User: A phenylalanine just ahead of a glycine-rich tail marks this site on ThiS, a thiamine biosynthesis protein from Anaerococcus. How does my nanobody meet it?

Target: MVLINGKEVKIKNEISLYEFLKENKFDPHFVAVEVNQELVKRENFKNFLVKDGYKVEVFSFVGGG

Starting nanobody: QVQLVETGGGLVQPGGSLKLSCAASGSTYSIVVMGWYRQAPGKQRELVATMFKGEPFFSEDSVKGRFTISRDNAKNTVYLQMNSLKPEDTAVYYCNAIVRSGGGKNYWGQGTQVTVSS

The two are predicted to dock like this:
């Protein structure tokens, strides 16, 4: 189980934060993300692995249309 | 409840500079993102630059190298230093804050007009 904004979601295997965000309907281009209370820089989204037990907080930027 | 007040807008010639300020007040403890957006007449509001927990985080490609977001070390005030201004930068500039709460809450200022014209 991984927490995303307080909601539990299942992952089968380790998954990149980039793919995890897309699976949960976030646009990785327009978010700030903390994992276990630590900022993950956007350049690291594709290399950062989300694992069982992680807490992910996603702050979406309000974008234009 | 957060209030945001933008200042520093005005009329400037192309190639000129302006520095916008956004002062946050109220329950500022839970602010995690502060940022600048702009809206030109007849267009949708667009993201310009953001700061996450006091550090620059995002900057739109069209303003990179010309605009710099910064903050007061001791306060919940963010700045947008705008250099090499172009007529296409003409817009109302809005400050935004995102607070840490269930689901994230956005707060907006009333905006400050920036006009770049000969």
């Amino acid at each position: 189980m991984v927490l995303i904004n307080g909601k539990e979601v299942k992952i089968k295997n380790e998954i990149s934060l980039y793919e995890f965000l897309k699976e949960n309907k976030f646009d990785p281009h327009f978010v700030a993300v903390e994992v276990n209370q630590e900022l993950v820089k956007r350049e690291n989204f594709k290399n950062f692995l989300v694992k069982d037990g992680y807490k992910v907080e996603v702050f979406s930027f309000v974008g234009g249309g | 409840q957060v209030q945001l007040v933008e200042t520093g807008g005005g009329l400037v010639q192309p190639g000129g500079s302006l520095k916008l300020s956004c002062a946050a007040s109220g329950s500022t403890y839970s602010i995690v993102v502060m940022g600048w957006y702009r809206q030109a007449p007849g267009k949708q509001r667009e993201l310009v630059a953001t700061m996450f927990k006091g550090e620059p985080f995002f900057s739109e490609d069209s303003v990179k190298g010309r605009f710099t977001i910064s903050r007061d070390n001791a306060k919940n005030t963010v700045y947008l230093q705008m250099n090499s201004l172009k007529p296409e930068d003409t817009a109302v500039y809005y400050c935004n804050a995102i607070v840490r709460s269930g689901g994230g809450k956005n707060y907006w200022g009333q905006g400050t007009q920036v006009t770049v014209s000969s």

Reply: All structures and outcomes here are computed rather than measured, so real binding may differ. Numbering is sequential along each chain, not an antibody scheme.

That phenylalanine, target Phe61, lies against binder Val33, Leu47, Thr50 and Phe57. Nearby, target Phe59 meets binder Val32 and Phe52. Binder Arg100 forms salt bridges with target Glu34 and Glu57, and binder Lys53 also pairs with Glu34.

User: Which binds more strongly, N106Q or the starting design?

Reply: They look equivalent in the prediction. In CDR3, binder Asn106 only grazes target Val62, while the longer glutamine hydrogen-bonds to the backbone of target Ser60. That bond may just repay the cost of taking polar groups out of water. The starting design remains the running best.

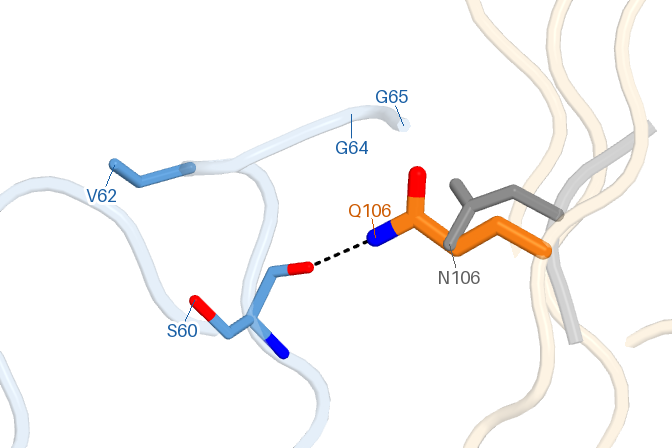
N106Q, with the old side chain gray, the new one orange, and target Ser60, Val62, Gly64 and Gly65 blue. Only one of the repeated predictions is pictured each time, with dashes for its possible hydrogen bonds; the description keeps to bonds found in a majority of the models.

User: Would R100S make binding worse or better?

Reply: Worse, by prediction. Serine has neither the charge nor the reach to replace this CDR3 arginine's salt bridges with target Glu34 and Glu57. That is a plausible cause, although the mutant cannot be placed reliably on the target.

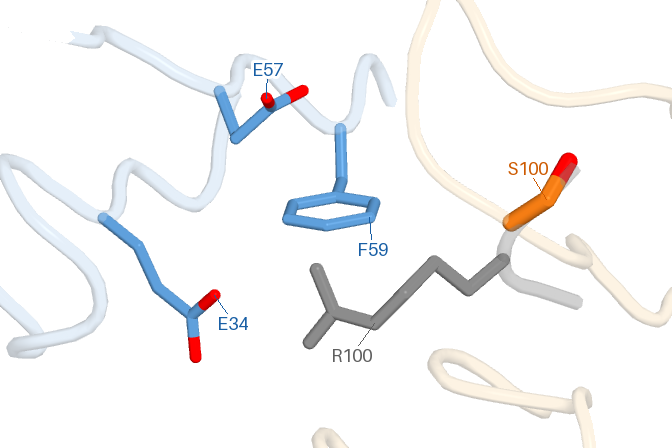
R100S beside target Glu34, Glu57 and Phe59.

User: Is the binder improved by V32W with V33Y?

Reply: It appears not; predicted binding is far worse. These CDR1 valines touch target Phe59 and Phe61, respectively. Two large rings may overcrowd that surface, but the mutant's position is uncertain, and neither mutation can be blamed alone.

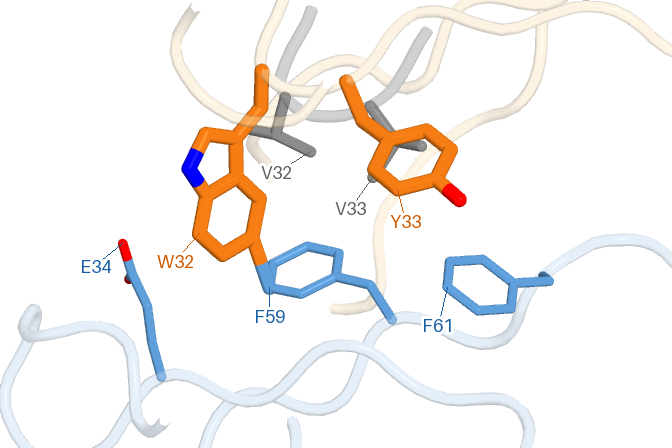
V32W and V33Y near target Glu34, Phe59 and Phe61.

User: Does T50A favor binding or disfavor it?

Reply: Neither, the prediction suggests. Alanine at this CDR2 position rests against target Phe61 as threonine does, so the hydroxyl and extra methyl seem dispensable. The running best keeps Thr50.

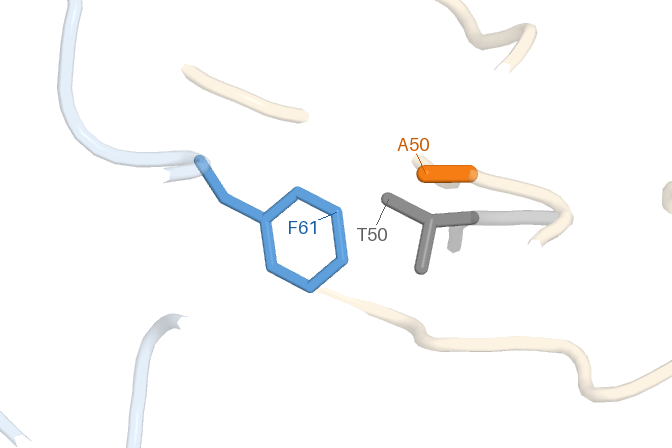
T50A next to target Phe61.

User: Does the V32H mutant bind more tightly than the running best?

Reply: No, it is expected to bind about as tightly. Histidine keeps the contact with target Phe59, which binder Val33 now also touches, while binder Arg100 loses its salt bridge to target Glu34. The gain and loss may cancel, and the mutation is not kept.

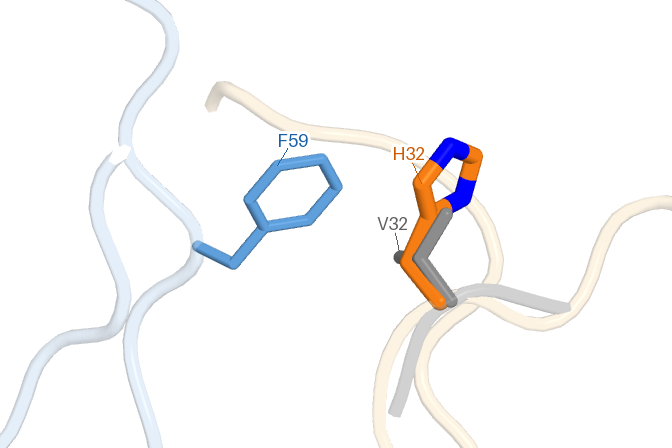
V32H beside target Phe59.

User: Does F57T gain or lose affinity?

Reply: It gains predicted affinity and becomes the running best. In CDR2, binder Phe57 lies against target Ala32, Arg42 and Phe61. Threonine gives up that packing and hydrogen-bonds through its backbone to Arg42. Binder Glu55 also settles against target Leu39 and Lys41, forming a salt bridge with the lysine. The smaller residue may let the loop sit where these polar pairings can form.

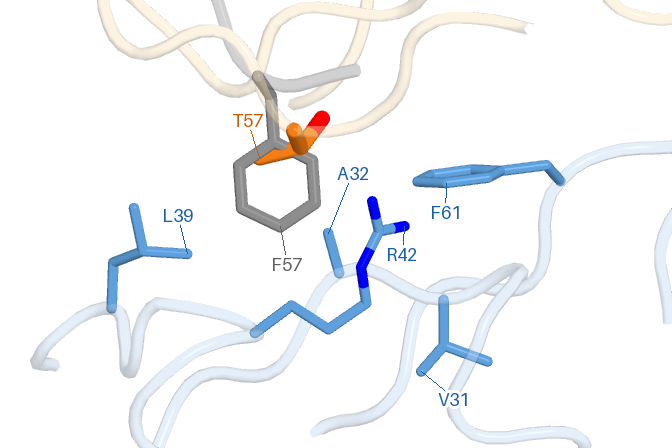
F57T among target Ala32, Leu39, Arg42 and Phe61.

User: How does N96G rank against this running best?

Reply: The running best is predicted to bind more strongly. Binder Asn96, in CDR3, only brushes target Val62, and glycine makes no lasting contact. Although binder Ile98 gains contact with target Phe59, the binder's framework Tyr37 loses its packing on Val62 and its hydrogen bond to that residue's backbone. The asparagine may therefore matter by supporting its neighbors.

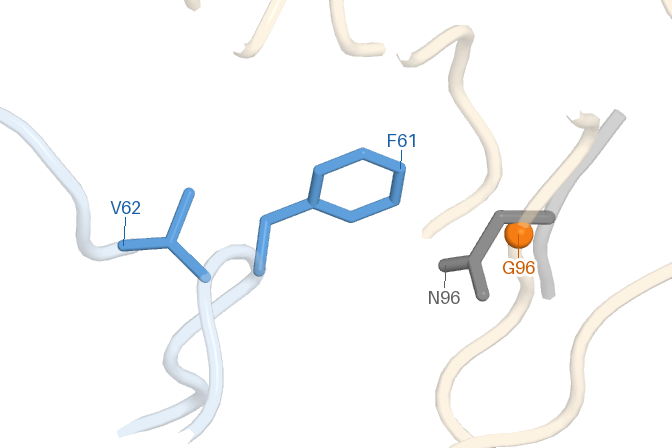
N96G near target Phe61 and Val62.

User: Would G103F make a better or worse binder?

Reply: Neither, as modelled. Binder Gly103 in CDR3 skims target Asn5 and Val58, whereas phenylalanine lies against target Asn5, Glu57 and Phe59. The contacts do not explain why the added packing brings no benefit. Glycine stays.

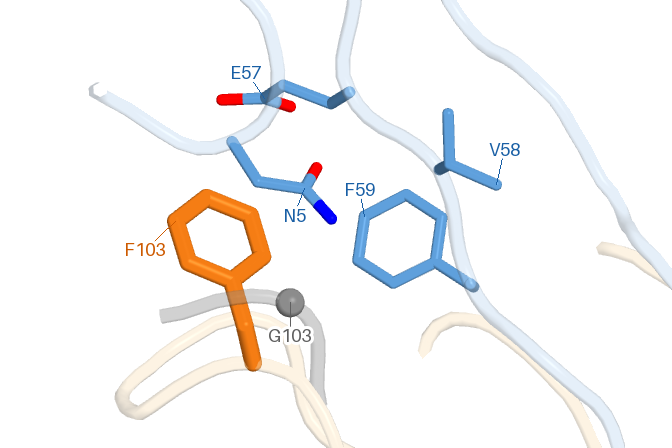
G103F with target Asn5, Glu57, Val58 and Phe59.

User: Is G104L an improvement?

Reply: It appears not; computed binding worsens. Binder Gly104 has no stable contact with the target, while leucine reaches target Phe59. Glycine allows backbone shapes that other residues resist, so the new contact may come at the price of straining CDR3.

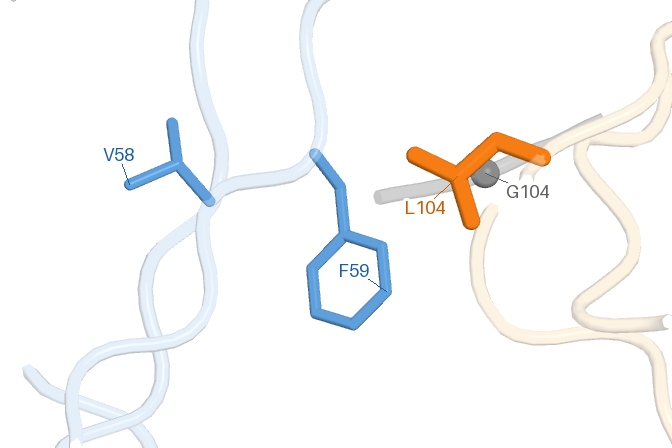
G104L beside target Val58 and Phe59.

User: Is binding favored or disfavored by I98L?

Reply: Disfavored, in the prediction. Binder Ile98 in CDR3 touches target Phe61, while leucine touches target Phe59 instead. The two side chains are the same size but branch differently, which suggests that shape matters here as well as hydrophobicity.

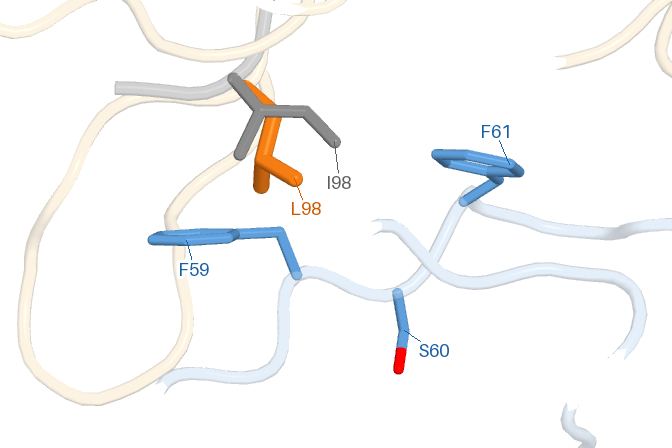
I98L alongside target Phe59, Ser60 and Phe61.

User: Does a mutant with R100L and G104E bind more tightly?

Reply: No, it is predicted to bind far less tightly, and no dependable bound arrangement emerges. Binder Arg100 pairs with target Glu34 and Glu57 and leans on target Phe59. Leucine removes its charge, while glutamate adds a negative one where binder Gly104 makes no steady contact. Both could suit this acidic patch poorly, but their shares cannot be separated.

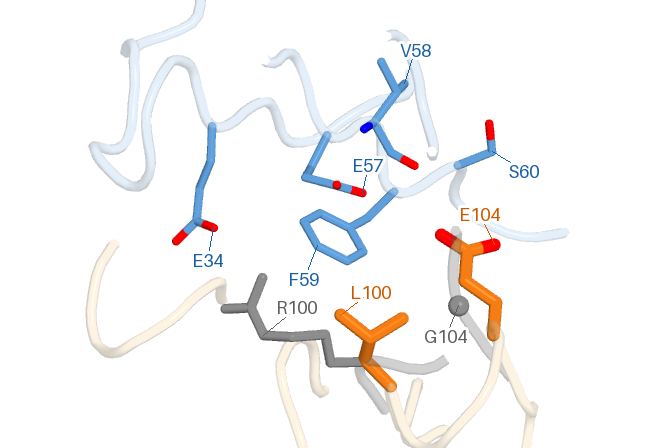
R100L and G104E near target Glu34, Glu57 and Phe59.

User: Is affinity gained or lost with T50R and T57V?

Reply: Predicted affinity drops sharply. Binder Thr50 touches target Phe61, and the backbone of binder Thr57 bonds to target Arg42; the mutant's contacts are too uncertain to describe. A long, charged arginine may fit badly in the hydrophobic cluster around Phe61, though the valine could also contribute.

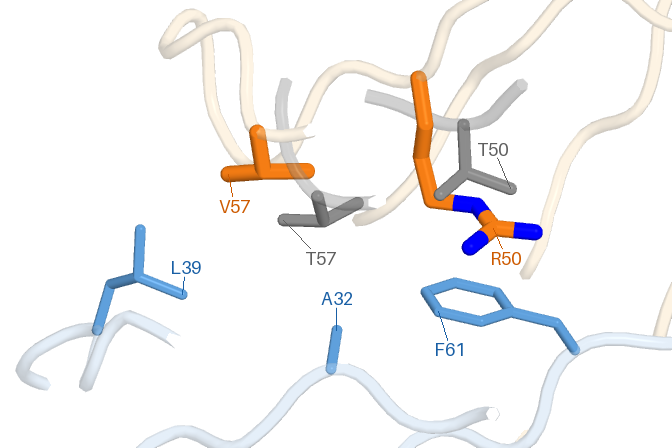
T50R and T57V with target Ala32, Leu39 and Phe61.

User: Which is stronger, F52K or the running best?

Reply: The running best, by a wide predicted margin. Binder Phe52 in CDR2 spans target Ala32, Glu34, Leu39 and Phe59. Lysine could in principle pair with Glu34, but the mutant finds no convincing placement. A flexible, charged chain is probably a poor substitute for the broad ring.

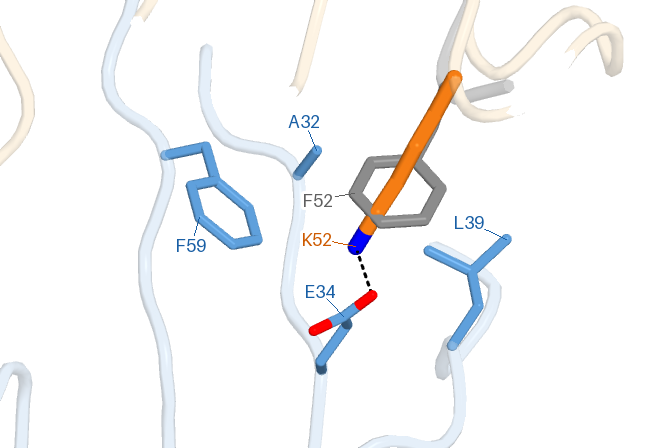
F52K among target Ala32, Glu34, Leu39 and Phe59.

User: Would G103Q with N106H make binding worse or better?

Reply: Better, by prediction, and both join F57T in the running best. Where binder Asn106 only grazes target Val62, histidine hydrogen-bonds to the backbone of target Ser60 and nestles against target Phe61 and Val62. Binder Gln103 makes no lasting contact, and binder Phe52 loses touch with target Ala32. Since N106Q makes a similar bond without benefit, the ring's packing may be what helps, but no mutant isolates it.

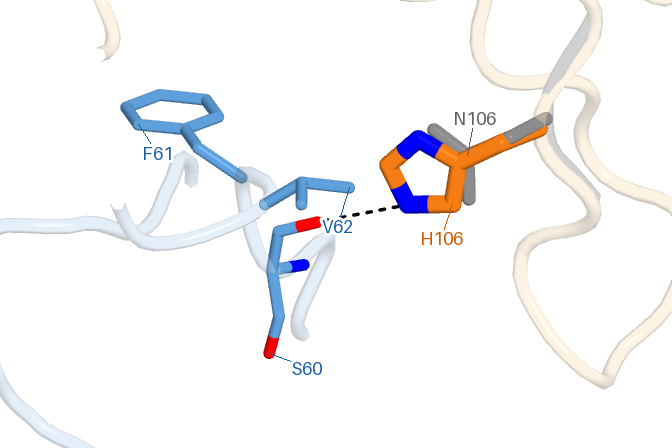
N106H beside target Ser60, Phe61 and Val62.

User: Do E55N and T57M together improve the binder?

Reply: It appears not; modelled binding weakens. Binder Asn55 still touches target Leu39 but loses glutamate's packing and salt bridge with target Lys41. Binder Thr57 touches Leu39 in the current complex, and methionine adds target Phe61. Elsewhere, binder Phe52 regains target Ala32, binder Tyr37 and His106 let go of target Val62, and Tyr37 bonds to the Phe61 backbone instead. The lost charge pair is one plausible cause among these changes.

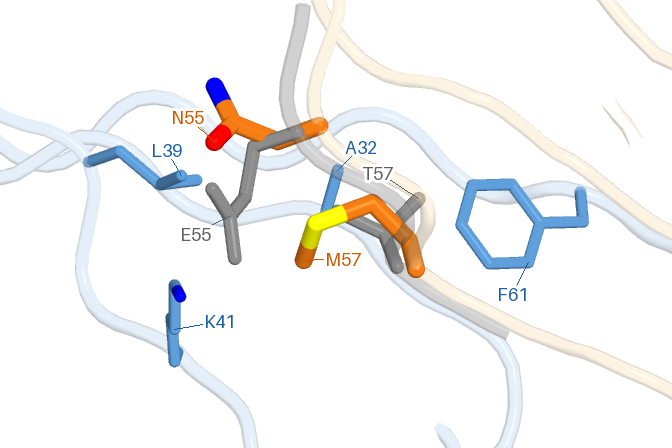
E55N and T57M near target Ala32, Leu39, Lys41 and Phe61.

User: Does F52Y favor or disfavor binding?

Reply: It favors predicted binding and enters the running best. Tyrosine keeps the ring against target Glu34 and Leu39 and adds a hydrogen bond to Glu34. Binder residues 52 and 100 both lose contact with target Phe59, and binder Tyr37 leaves target Val62 to bond with the backbone of target Phe61. The likely benefit is a hydroxyl that partners the carboxylate while the aromatic surface is retained.

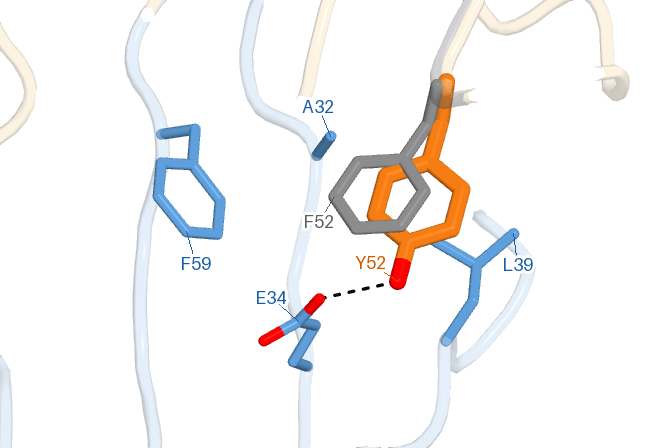
F52Y with target Ala32, Glu34, Leu39 and Phe59.

User: Does R100Y bind more tightly than that?

Reply: No, less tightly, as computed. Binder Arg100 now pairs with target Glu34 alone, and tyrosine trades that salt bridge for contact with target Phe59. Together with the serine result, this suggests that a long, positive side chain suits the position.

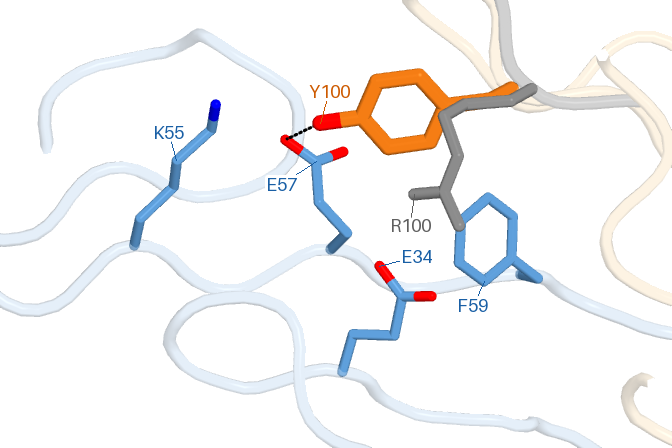
R100Y near target Glu34, Lys55, Glu57 and Phe59.

User: Does T50Y with T57L gain or lose affinity?

Reply: It loses predicted affinity. Binder Tyr50 still meets target Phe61, while binder Leu57 exchanges the backbone bond to target Arg42 for contact with target Ala32 and Phe61. Binder His106 gains a bond to the backbone of target Gly63, but binder Val33 loses Phe61. Crowding or the missing Arg42 bond could be responsible.

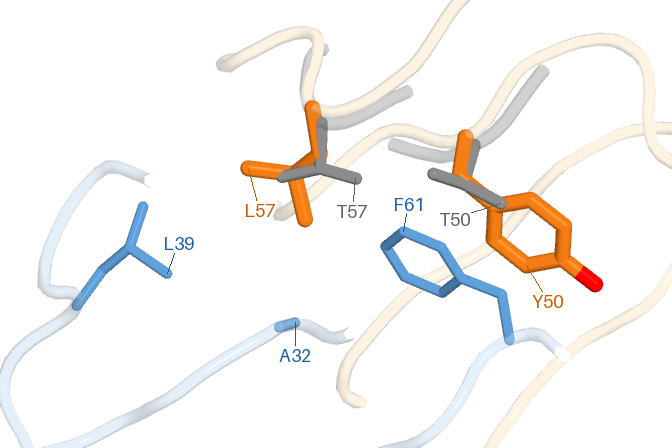
T50Y and T57L beside target Ala32, Leu39 and Phe61.

User: How does Y52S with F58K rank against the running best?

Reply: The running best is expected to bind far more strongly. Binder Ser52 loses tyrosine's hold on target Glu34 and scarcely reaches target Leu39, which binder Glu55 also releases. In CDR2, Lys58 touches target Phe30 and Phe61 as phenylalanine does, but brings a charge to those rings. Binder Tyr37 shifts from Phe61 back to target Val62, which binder His106 also regains. Losing either aromatic side chain could contribute.

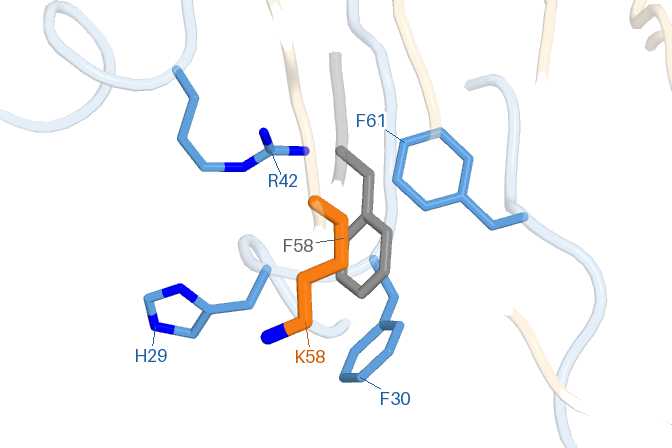
F58K among target His29, Phe30, Arg42 and Phe61.

User: Which design is best overall, and what does this target want?

Reply: The best carries F52Y, F57T, G103Q and N106H. It is predicted to bind far better than the start, with moderate confidence in its interface.

Final nanobody: QVQLVETGGGLVQPGGSLKLSCAASGSTYSIVVMGWYRQAPGKQRELVATMYKGEPTFSEDSVKGRFTISRDNAKNTVYLQMNSLKPEDTAVYYCNAIVRSGQGKHYWGQGTQVTVSS

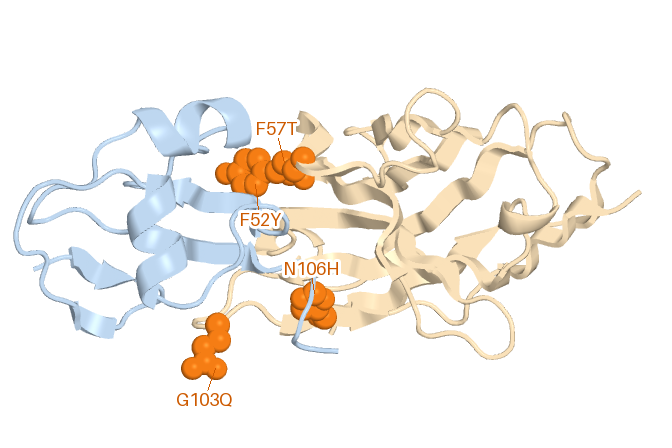
The final complex, with the target pale blue, the binder pale orange, and side chains that differ from the start as orange spheres.

The predictions favor a closely fitted hydrophobic surface over the target's phenylalanines. Binder Val33, Leu47, Thr50, Phe58 and Ile98 surround target Phe61, with Leu47 and Phe58 also covering target Phe30, while binder Val32 and Ile98 meet target Phe59. Binder position 50 seems best kept small, and isoleucine is preferred to leucine at 98.

Around that core, they favor specific polar partners. Target Glu34 takes a hydrogen bond from binder Tyr52 and a salt bridge from binder Arg100, and target Lys41 pairs with binder Glu55. A compact threonine suits binder position 57, whose backbone bonds to target Arg42. Binder Tyr37 and His106 bond to the backbone leading into the target's tail, though the histidine's benefit is seen only alongside G103Q.

They disfavor removing the binder's ring at 52 or arginine at 100, cutting its Asn96 to glycine, and replacing its Gly104 with leucine. Bulky pairs at binder positions 32 and 33, or 50 and 57, also fare poorly. Extra contact alone is no guarantee of better predicted binding.